Client: The target is U3-aranetoxin-Ce1a from Caerostris extrusa: YGDCKKNSDCKAGECCVNTPPFARSTCQKYLQQGEFCAHMGKYNPLGKYINMCPCGKGLKCQLKDVSGPLALFRSRMLTCV

The starting antibody Fv, numbered sequentially along each chain, is: VH: QVQLQESGPGLVKPSETLSLTCTVSGFSFSYNIDHWVRQAPGKGLEWLGVIDNDGKTYYNTPFTSRLTISVDTSKNQFSLKLSSVTAADTAVYYCARNRGDHIGHWGQGTLVTVSS VL: EIVLTQSPDFQSVTPKEKVTITCRASQSVRKDLHWYQQKPDQSPKLLIKHATTLASGIPSRFSGSGSGTDFTLTINSLEAEDAATYYCQQLYGLPMTFGQGTKLEIK

Modelled complex:
Amino acid sequence: YGDCKKNSDCKAGECCVNTPPFARSTCQKYLQQGEFCAHMGKYNPLGKYINMCPCGKGLKCQLKDVSGPLALFRSRMLTCV
Amino acid sequence: QVQLQESGPGLVKPSETLSLTCTVSGFSFSYNIDHWVRQAPGKGLEWLGVIDNDGKTYYNTPFTSRLTISVDTSKNQFSLKLSSVTAADTAVYYCARNRGDHIGHWGQGTLVTVSS
Amino acid sequence: EIVLTQSPDFQSVTPKEKVTITCRASQSVRKDLHWYQQKPDQSPKLLIKHATTLASGIPSRFSGSGSGTDFTLTINSLEAEDAATYYCQQLYGLPMTFGQGTKLEIK
């Protein structure tokens, strides 16, 4: 399915994502709380995102304050919080 | 789409080493946290241990002397070795991958039987 | 180690009824408690994350509540396909642990 060229082609709660090397982009849901994320701008020059959506409304991509087995990995736990 | 598949021998003799590989396909984050979990027949889920892309591990206490988990990021694989097995190690073994701070993806599971 | 104790161990249920499963942690896990469904001969499937958040693609008849030590999984209007074993799981303390499981069967 190639169903978007820009974020504005997608429904509320979705963003347009391209996953190289594929030429087609698809609408995907914004990331939920606790999911791995990356720091990226609101829009790229093509009006879409690479590999993943940003965090959903009200969430920020930050290092999670974790404990337990995940505390061992705390410095790498960049998630939507 | 992330897919995990366990592979390895389904039959292992007592006192030998159980060896399994999980191959991951589909989309992958630049950082991943991966687990081995097992389930003896008719029993609940038992966590064995965890590894990240950097090879950092934590093993559940009963297994610290027998368990080795390793990762080969170039092949998108991680593996399990459990030494000195007995019949008590007969179980379905699952590999699993975090989708952030929680397990979001499971393999299909593979039965390993420990029998002479 | 944080022990998770589920109740009940087993429940036989009529379709369309409301089902409640509890999970009690031996010490606080805040909201780092997750629920999984496992059907016979299948791998576990994430239902609820962080105590209350429905995982993607999970029917709205499933809900979760709780924080700290006391947690509840609720199935409103049980369907036949919900016959499975349900596990709570925590990722807050070392080691990671699962509850012992709750098996639901259809009458």

Consultant: Every binding verdict here rests on a predicted structure, so structures and outcomes alike are computed rather than measured.

Client: Take H:G100A/H:H102F, in CDR-H3. Is binding stronger or weaker than at the start?

Consultant: Weaker, by prediction, so the start stays. Neither design settles reliably on the target, which leaves no contacts to explain the difference.

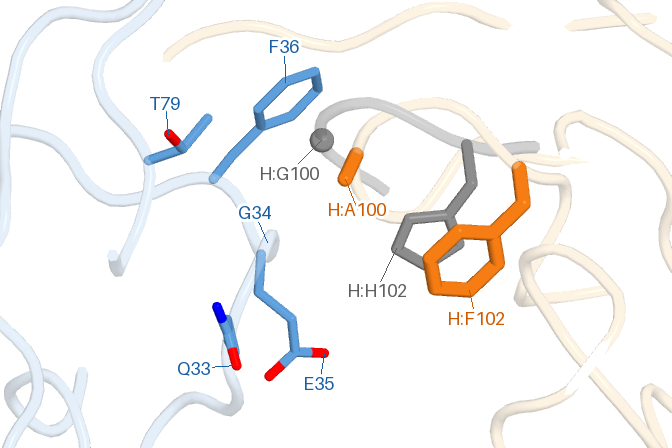
H:G100A/H:H102F beside target Gln33 to Phe36, with old side chains gray, new ones orange and target residues blue. Each close-up shows one of several predicted models, with close polar atoms joined by dashes; the text goes by what most predictions agree on, which may be fewer bonds.

Client: Is H:Y31F/H:H102F worse at binding than the start?

Consultant: No, it's predicted to be better and becomes the running best. A credible pose appears, with H:Phe31 in CDR-H1 against target Phe73, Arg74 and Met77, and H:Phe102 against Glu35 (residues without a chain prefix are the target's). This variant alone cannot apportion the credit.

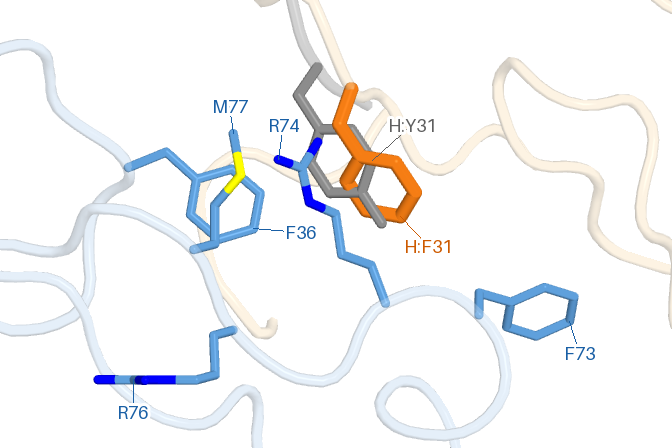
H:Y31F with target Phe73, Arg74 and Met77.

Client: Is the reversion H:F31Y worth synthesizing for tighter binding?

Consultant: Probably not; predicted binding looks unchanged, so H:Phe31 stays. Tyrosine still touches Arg74 and Met77, and hydrogen-bonds to the Phe73 backbone. Since either ring serves, H:H102F likely supplies the earlier gain, and H:G100A likely spoils the first variant.

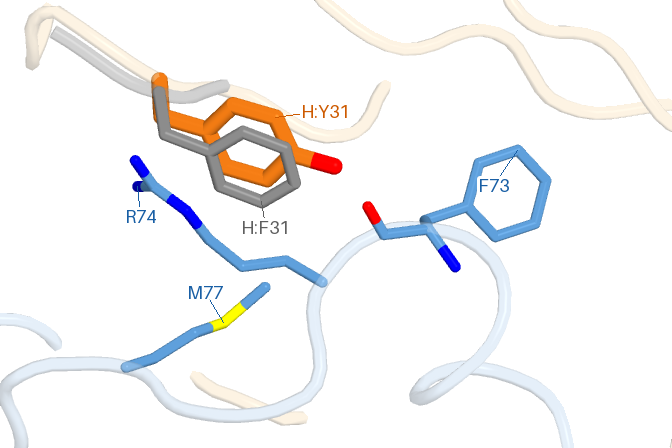
H:F31Y with target Phe73, Arg74 and Met77.

Client: Say whether H:F31Y/H:D101T hurts or helps.

Consultant: It hurts in the model. H:Asp101 in CDR-H3 only grazes Gly34 and Leu70 beforehand, yet the variant has no dependable pose. Tyrosine alone is tolerated, which implicates threonine or the combination.

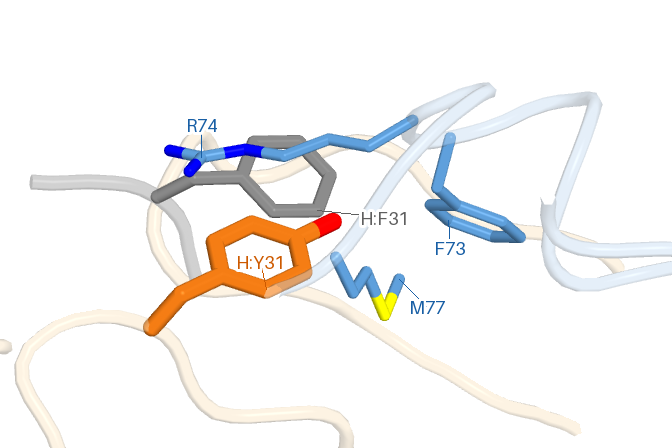
The H:F31Y mutation of this pair, with target Phe73, Arg74 and Met77.

Client: Should L:L91Y, in CDR-L3, be considered a downgrade?

Consultant: No, the prediction is a lateral move, and the running best stands. Leucine's contact with Pro69 gives way to tyrosine's with Leu70, trading one hydrophobic neighbour on the target helix for another.

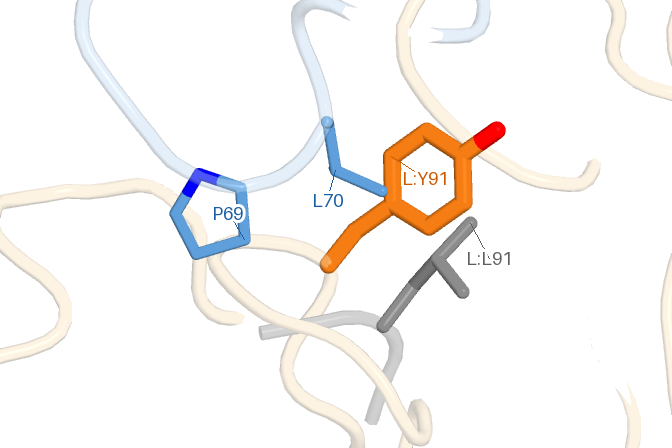
L:L91Y with target Pro69 and Leu70.

Client: Pick the word for L:L94N, also in CDR-L3: stronger or weaker?

Consultant: Far stronger, as computed, making it the running best. Leucine touches only Pro69, while asparagine lies against Gly68 too. Elsewhere, H:Trp47 meets Pro69, H:Phe31 shifts from Arg74 to Arg76, and H:Asp54 gains a salt bridge to Arg76. The benefit may come from the whole interface reseating.

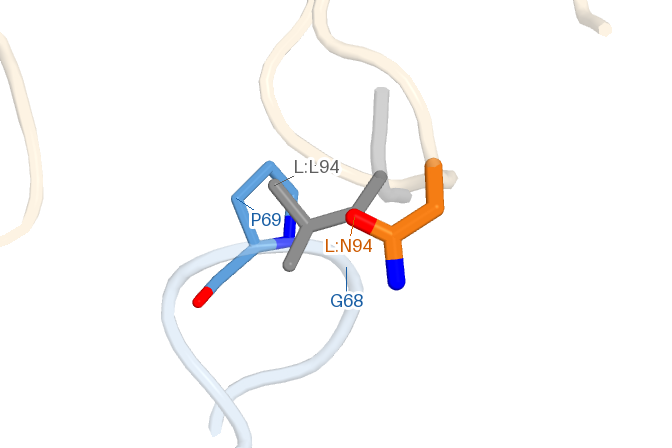
L:L94N with target Gly68 and Pro69, the old binder overlaid on the new pose.

Client: Is H:F29H, in CDR-H1, worse than the running best?

Consultant: No, they're comparable in the model, and H:Phe29 stays for now. Both rings rest on Phe36 and Met52, so this spot seems to tolerate some polarity.

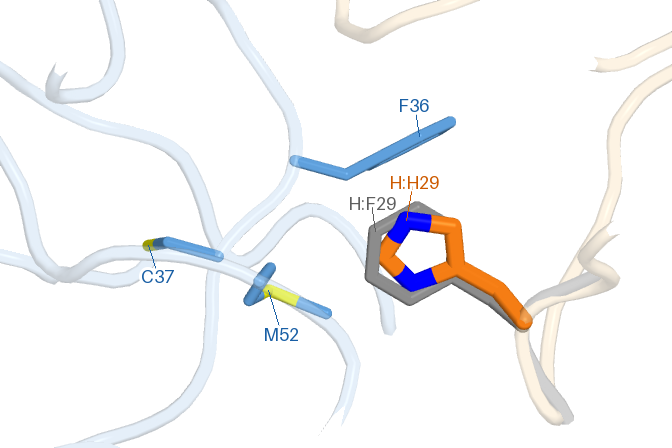
H:F29H with target Phe36, Cys37 and Met52.

Client: Is the combination H:F29H/L:L91Y worth synthesizing?

Consultant: Likely yes, though the predicted gain is slight; it becomes the running best. H:His29 loses Phe36 and only brushes Met52, while L:Tyr91 keeps Leu70 but loses Pro69. New contacts may compensate: H:Phe27 with Thr19, H:Tyr58 with Pro69, and L:His50 with Gln33. Neither mutation earns the credit alone.

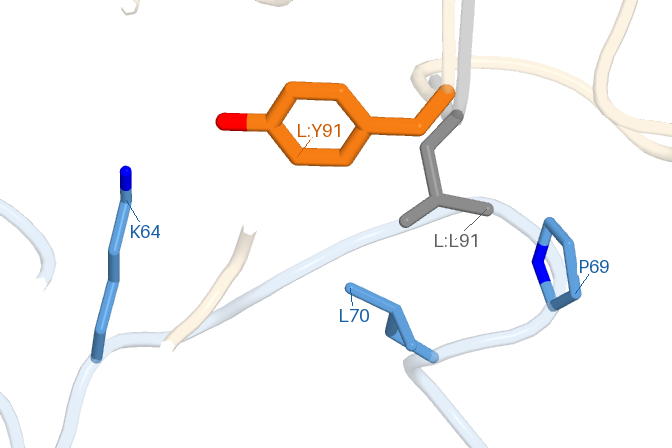
L:L91Y with target Lys64, Pro69 and Leu70.

Client: Does H:D101E/H:F102H hurt or help?

Consultant: It hurts predicted binding. Glutamate preserves aspartate's salt bridge to Lys64 and backbone hydrogen bond to Gly34. Histidine keeps phenylalanine's contact with Glu35 but loses Gly34. That fits a preference for H:Phe102, though the mutations aren't separated.

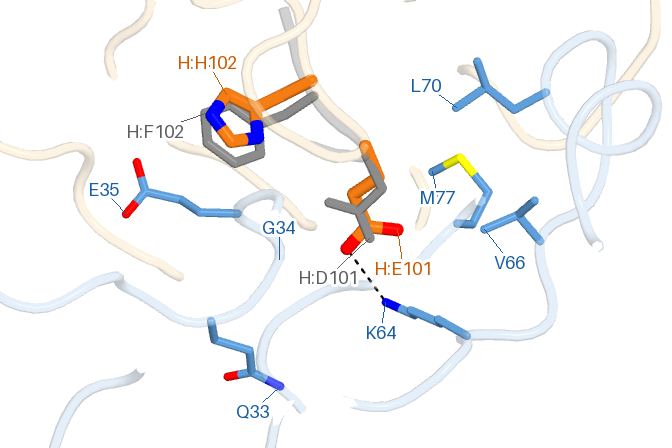
H:D101E/H:F102H with target Gly34, Glu35 and Lys64.

Client: Would H:T57A/L:Y91L be a downgrade?

Consultant: No, essentially a sideways step in the model, and it isn't kept. Either residue at H:57 in CDR-H2 hardly reaches Leu72. L:Leu91 holds Leu70 and regains Pro69, perhaps offset by H:Tyr58 and L:Met96 leaving that proline.

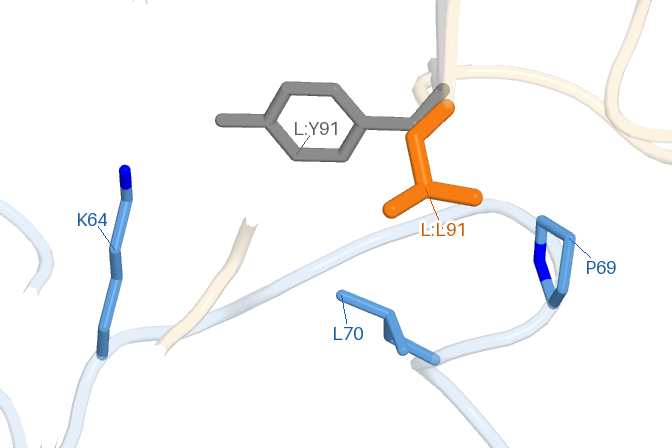
L:Y91L with target Lys64, Pro69 and Leu70.

Client: Stronger or weaker for H:Y58H/H:D101I?

Consultant: Neither; the predictions are about equal, so nothing carries forward. Histidine replaces tyrosine against Pro69 in CDR-H2. H:Ile101 gives up the Lys64 salt bridge but keeps the backbone bond to Gly34 and packs there too, suggesting the charge is dispensable.

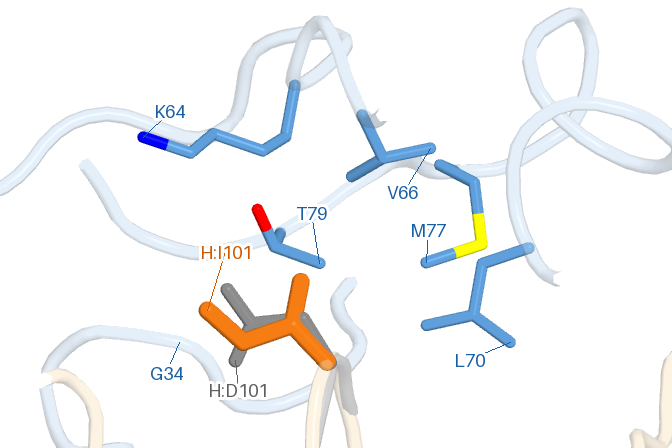
H:D101I with target Gly34 and Lys64.

Client: Does H:S30E/H:I33L, in CDR-H1, bind worse?

Consultant: No, it's predicted to be comparable, and the running best stands. H:30 barely reaches Arg76 either way. H:Leu33 keeps Phe73 but loses isoleucine's contacts with Phe36 and Leu70. A new salt bridge from H:Asp52 to Arg76 may help balance that.

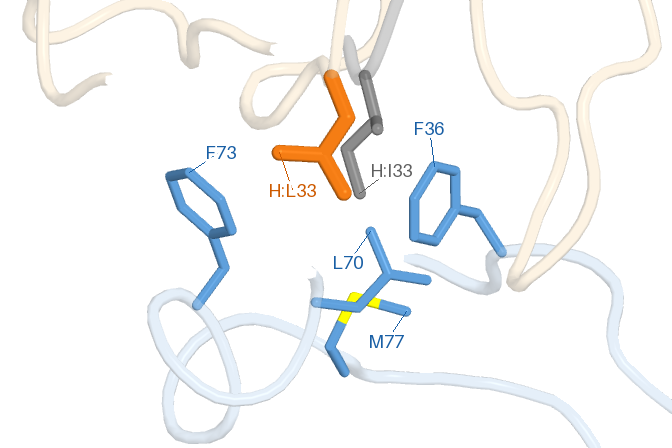
H:I33L with target Phe36, Leu70 and Phe73.

Client: Is H:F27Y/L:K49R worth making for tighter binding?

Consultant: No, it's expected to bind worse. H:Tyr27 in CDR-H1 adds Asn51 to the Thr19 contact. In the framework, L:Arg49 retains lysine's hydrogen bonds to Gln32 and Gln33 but stops packing against Gln32. Arginine's broader tip may fit less well, but either mutation could be responsible.

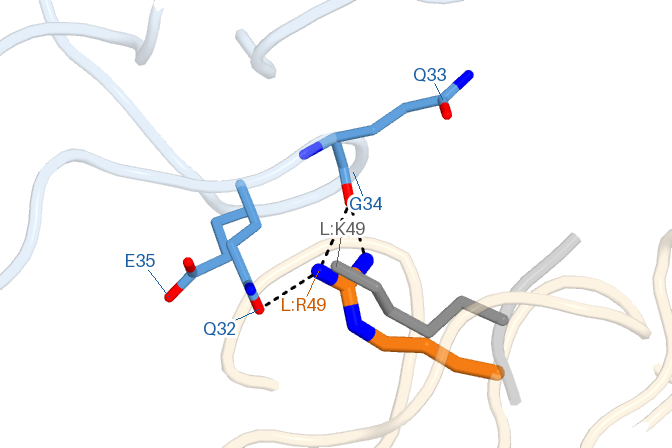
L:K49R with target Gln32 and Gln33.

Client: Say whether L:Y92T/L:N94K, in CDR-L3, hurts or helps.

Consultant: Neither, by prediction, and it isn't adopted. Threonine loses the ring's packing against Ser67, but the hydrogen bonds to Ser67 and Gly68 survive, being made by the backbone. L:Lys94 covers Gly68 and Pro69 as asparagine does.

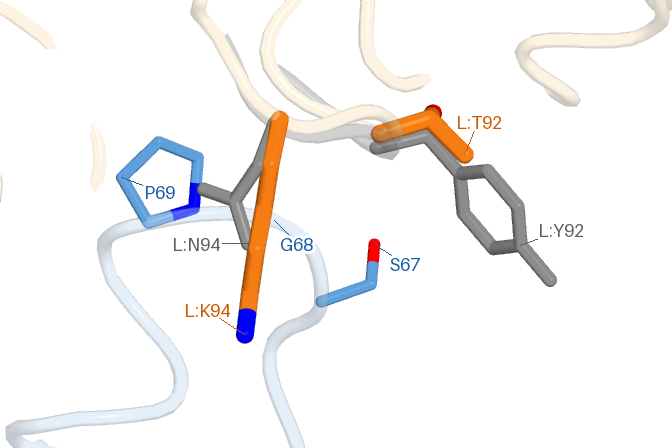
L:Y92T/L:N94K with target Ser67, Gly68 and Pro69.

Client: Should we count H:D101L as a downgrade?

Consultant: Yes, a predicted downgrade. Leucine keeps the Gly34 backbone bond and swaps the salt bridge for packing against Gly34, Lys64 and Thr79. The isoleucine variant loses that bridge without penalty, so side-chain shape may matter as well as charge.

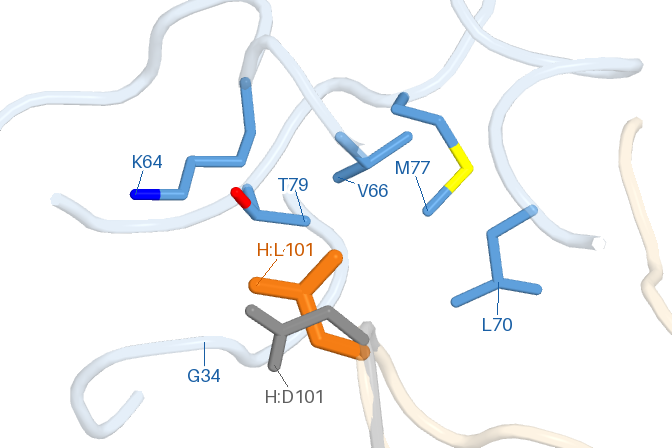
H:D101L with target Gly34, Lys64 and Thr79.

Client: Which word fits H:G100L/L:M96L: stronger or weaker?

Consultant: Far weaker in the model, with no trustworthy pose left. Beforehand, H:Gly100 skims Gly34, Glu35, Phe36 and Met77, and L:Met96 in CDR-L3 rests on Pro69. A side chain at H:100 probably crowds the target or distorts the loop, consistent with the alanine variant, although L:M96L may contribute.

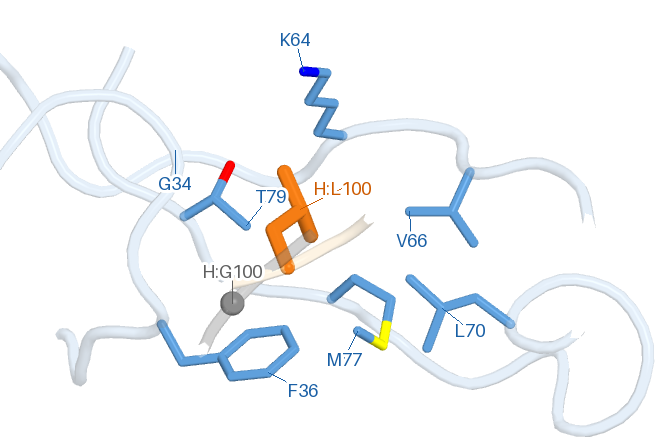
H:G100L with target Gly34, Phe36 and Met77.

Client: Is L:K49T worse than the running best?

Consultant: Yes, it's predicted to be worse. Lysine lies along Gln32 and hydrogen-bonds to it and to the Gln33 backbone. Threonine makes no consistent contact, presumably because it is too short to reach this loop.

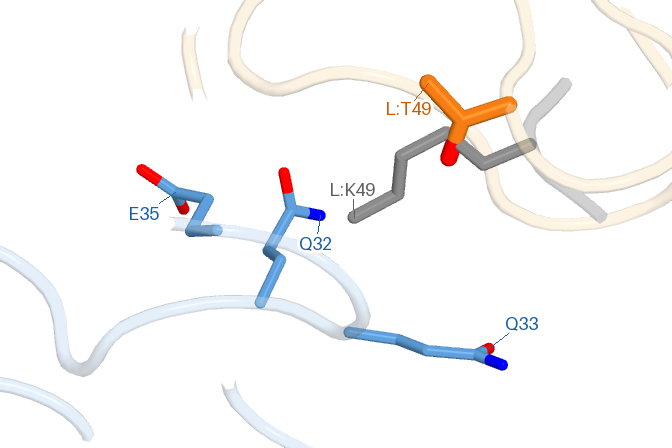
L:K49T with target Gln32, Gln33 and Glu35.

Client: Is L:L54Q, in CDR-L2, worth synthesizing?

Consultant: Probably not; computed binding looks unchanged, so leucine stays. Both residues bond to Gln32 through their own backbone, which may explain why the side chain matters little.

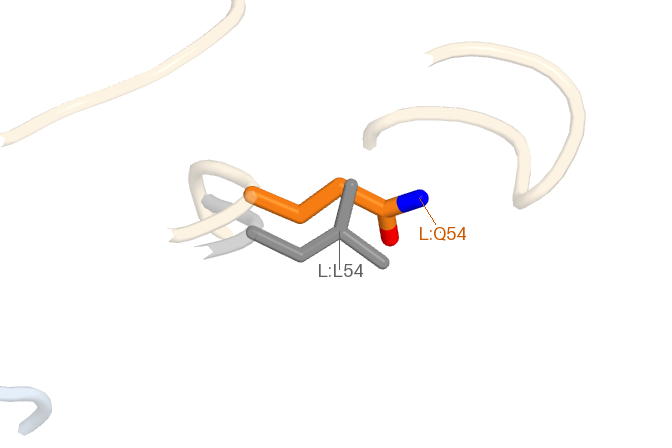
L:L54Q, with no target residue near enough to draw.

Client: Does H:T57A/L:N94T hurt or help?

Consultant: Neither, the prediction says, so it isn't kept. H:57 still only grazes Leu72, and L:Thr94 maintains asparagine's contacts with Gly68 and Pro69. Several polar residues apparently suit L:94.

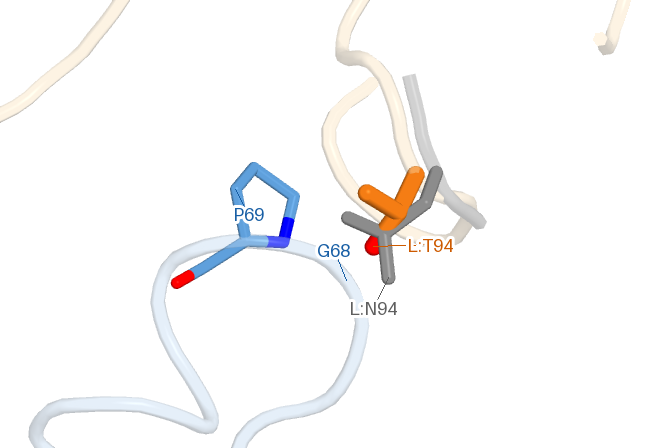
L:N94T with target Gly68 and Pro69.

Client: Which design is best overall?

Consultant: The one carrying H:F29H/H:Y31F/H:H102F/L:L91Y/L:L94N. It is predicted to bind far better than the start, with moderate confidence in its interface. Its sequence is: VH: QVQLQESGPGLVKPSETLSLTCTVSGFSHSFNIDHWVRQAPGKGLEWLGVIDNDGKTYYNTPFTSRLTISVDTSKNQFSLKLSSVTAADTAVYYCARNRGDFIGHWGQGTLVTVSS VL: EIVLTQSPDFQSVTPKEKVTITCRASQSVRKDLHWYQQKPDQSPKLLIKHATTLASGIPSRFSGSGSGTDFTLTINSLEAEDAATYYCQQYYGNPMTFGQGTKLEIK

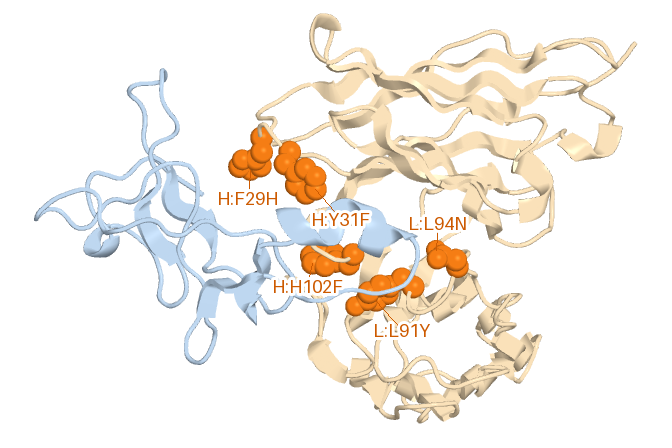
The final complex, with the target pale blue, the binder pale orange and side chains differing from the start as orange spheres.

Client: What does this target want from a binder?

Consultant: The predictions favor hydrophobic cover for Phe36 and the helical Pro69, Leu70 and Phe73, supplied by an aromatic ring at H:31, an aliphatic residue at H:33, H:Trp47, and tyrosine or leucine at L:91. Beside Gly68 and Pro69, they favor a polar L:94 over leucine. Salt bridges surround this core: H:Asp54 to Arg76, H:Arg99 to Glu35, and the apparently replaceable H:Asp101 to Lys64.

Along the loop from Gln32 to Phe36, they favor glycine at H:100, phenylalanine at H:102 and lysine's long reach at L:49, with CDR-H3 pairing backbone to backbone. Substitutions look tolerated at L:54 and L:92, which bond through their backbones, and at peripheral H:30 and H:57. The predictions argue against adding a side chain at H:100, shortening L:49 to threonine, or placing leucine, and possibly threonine, at H:101.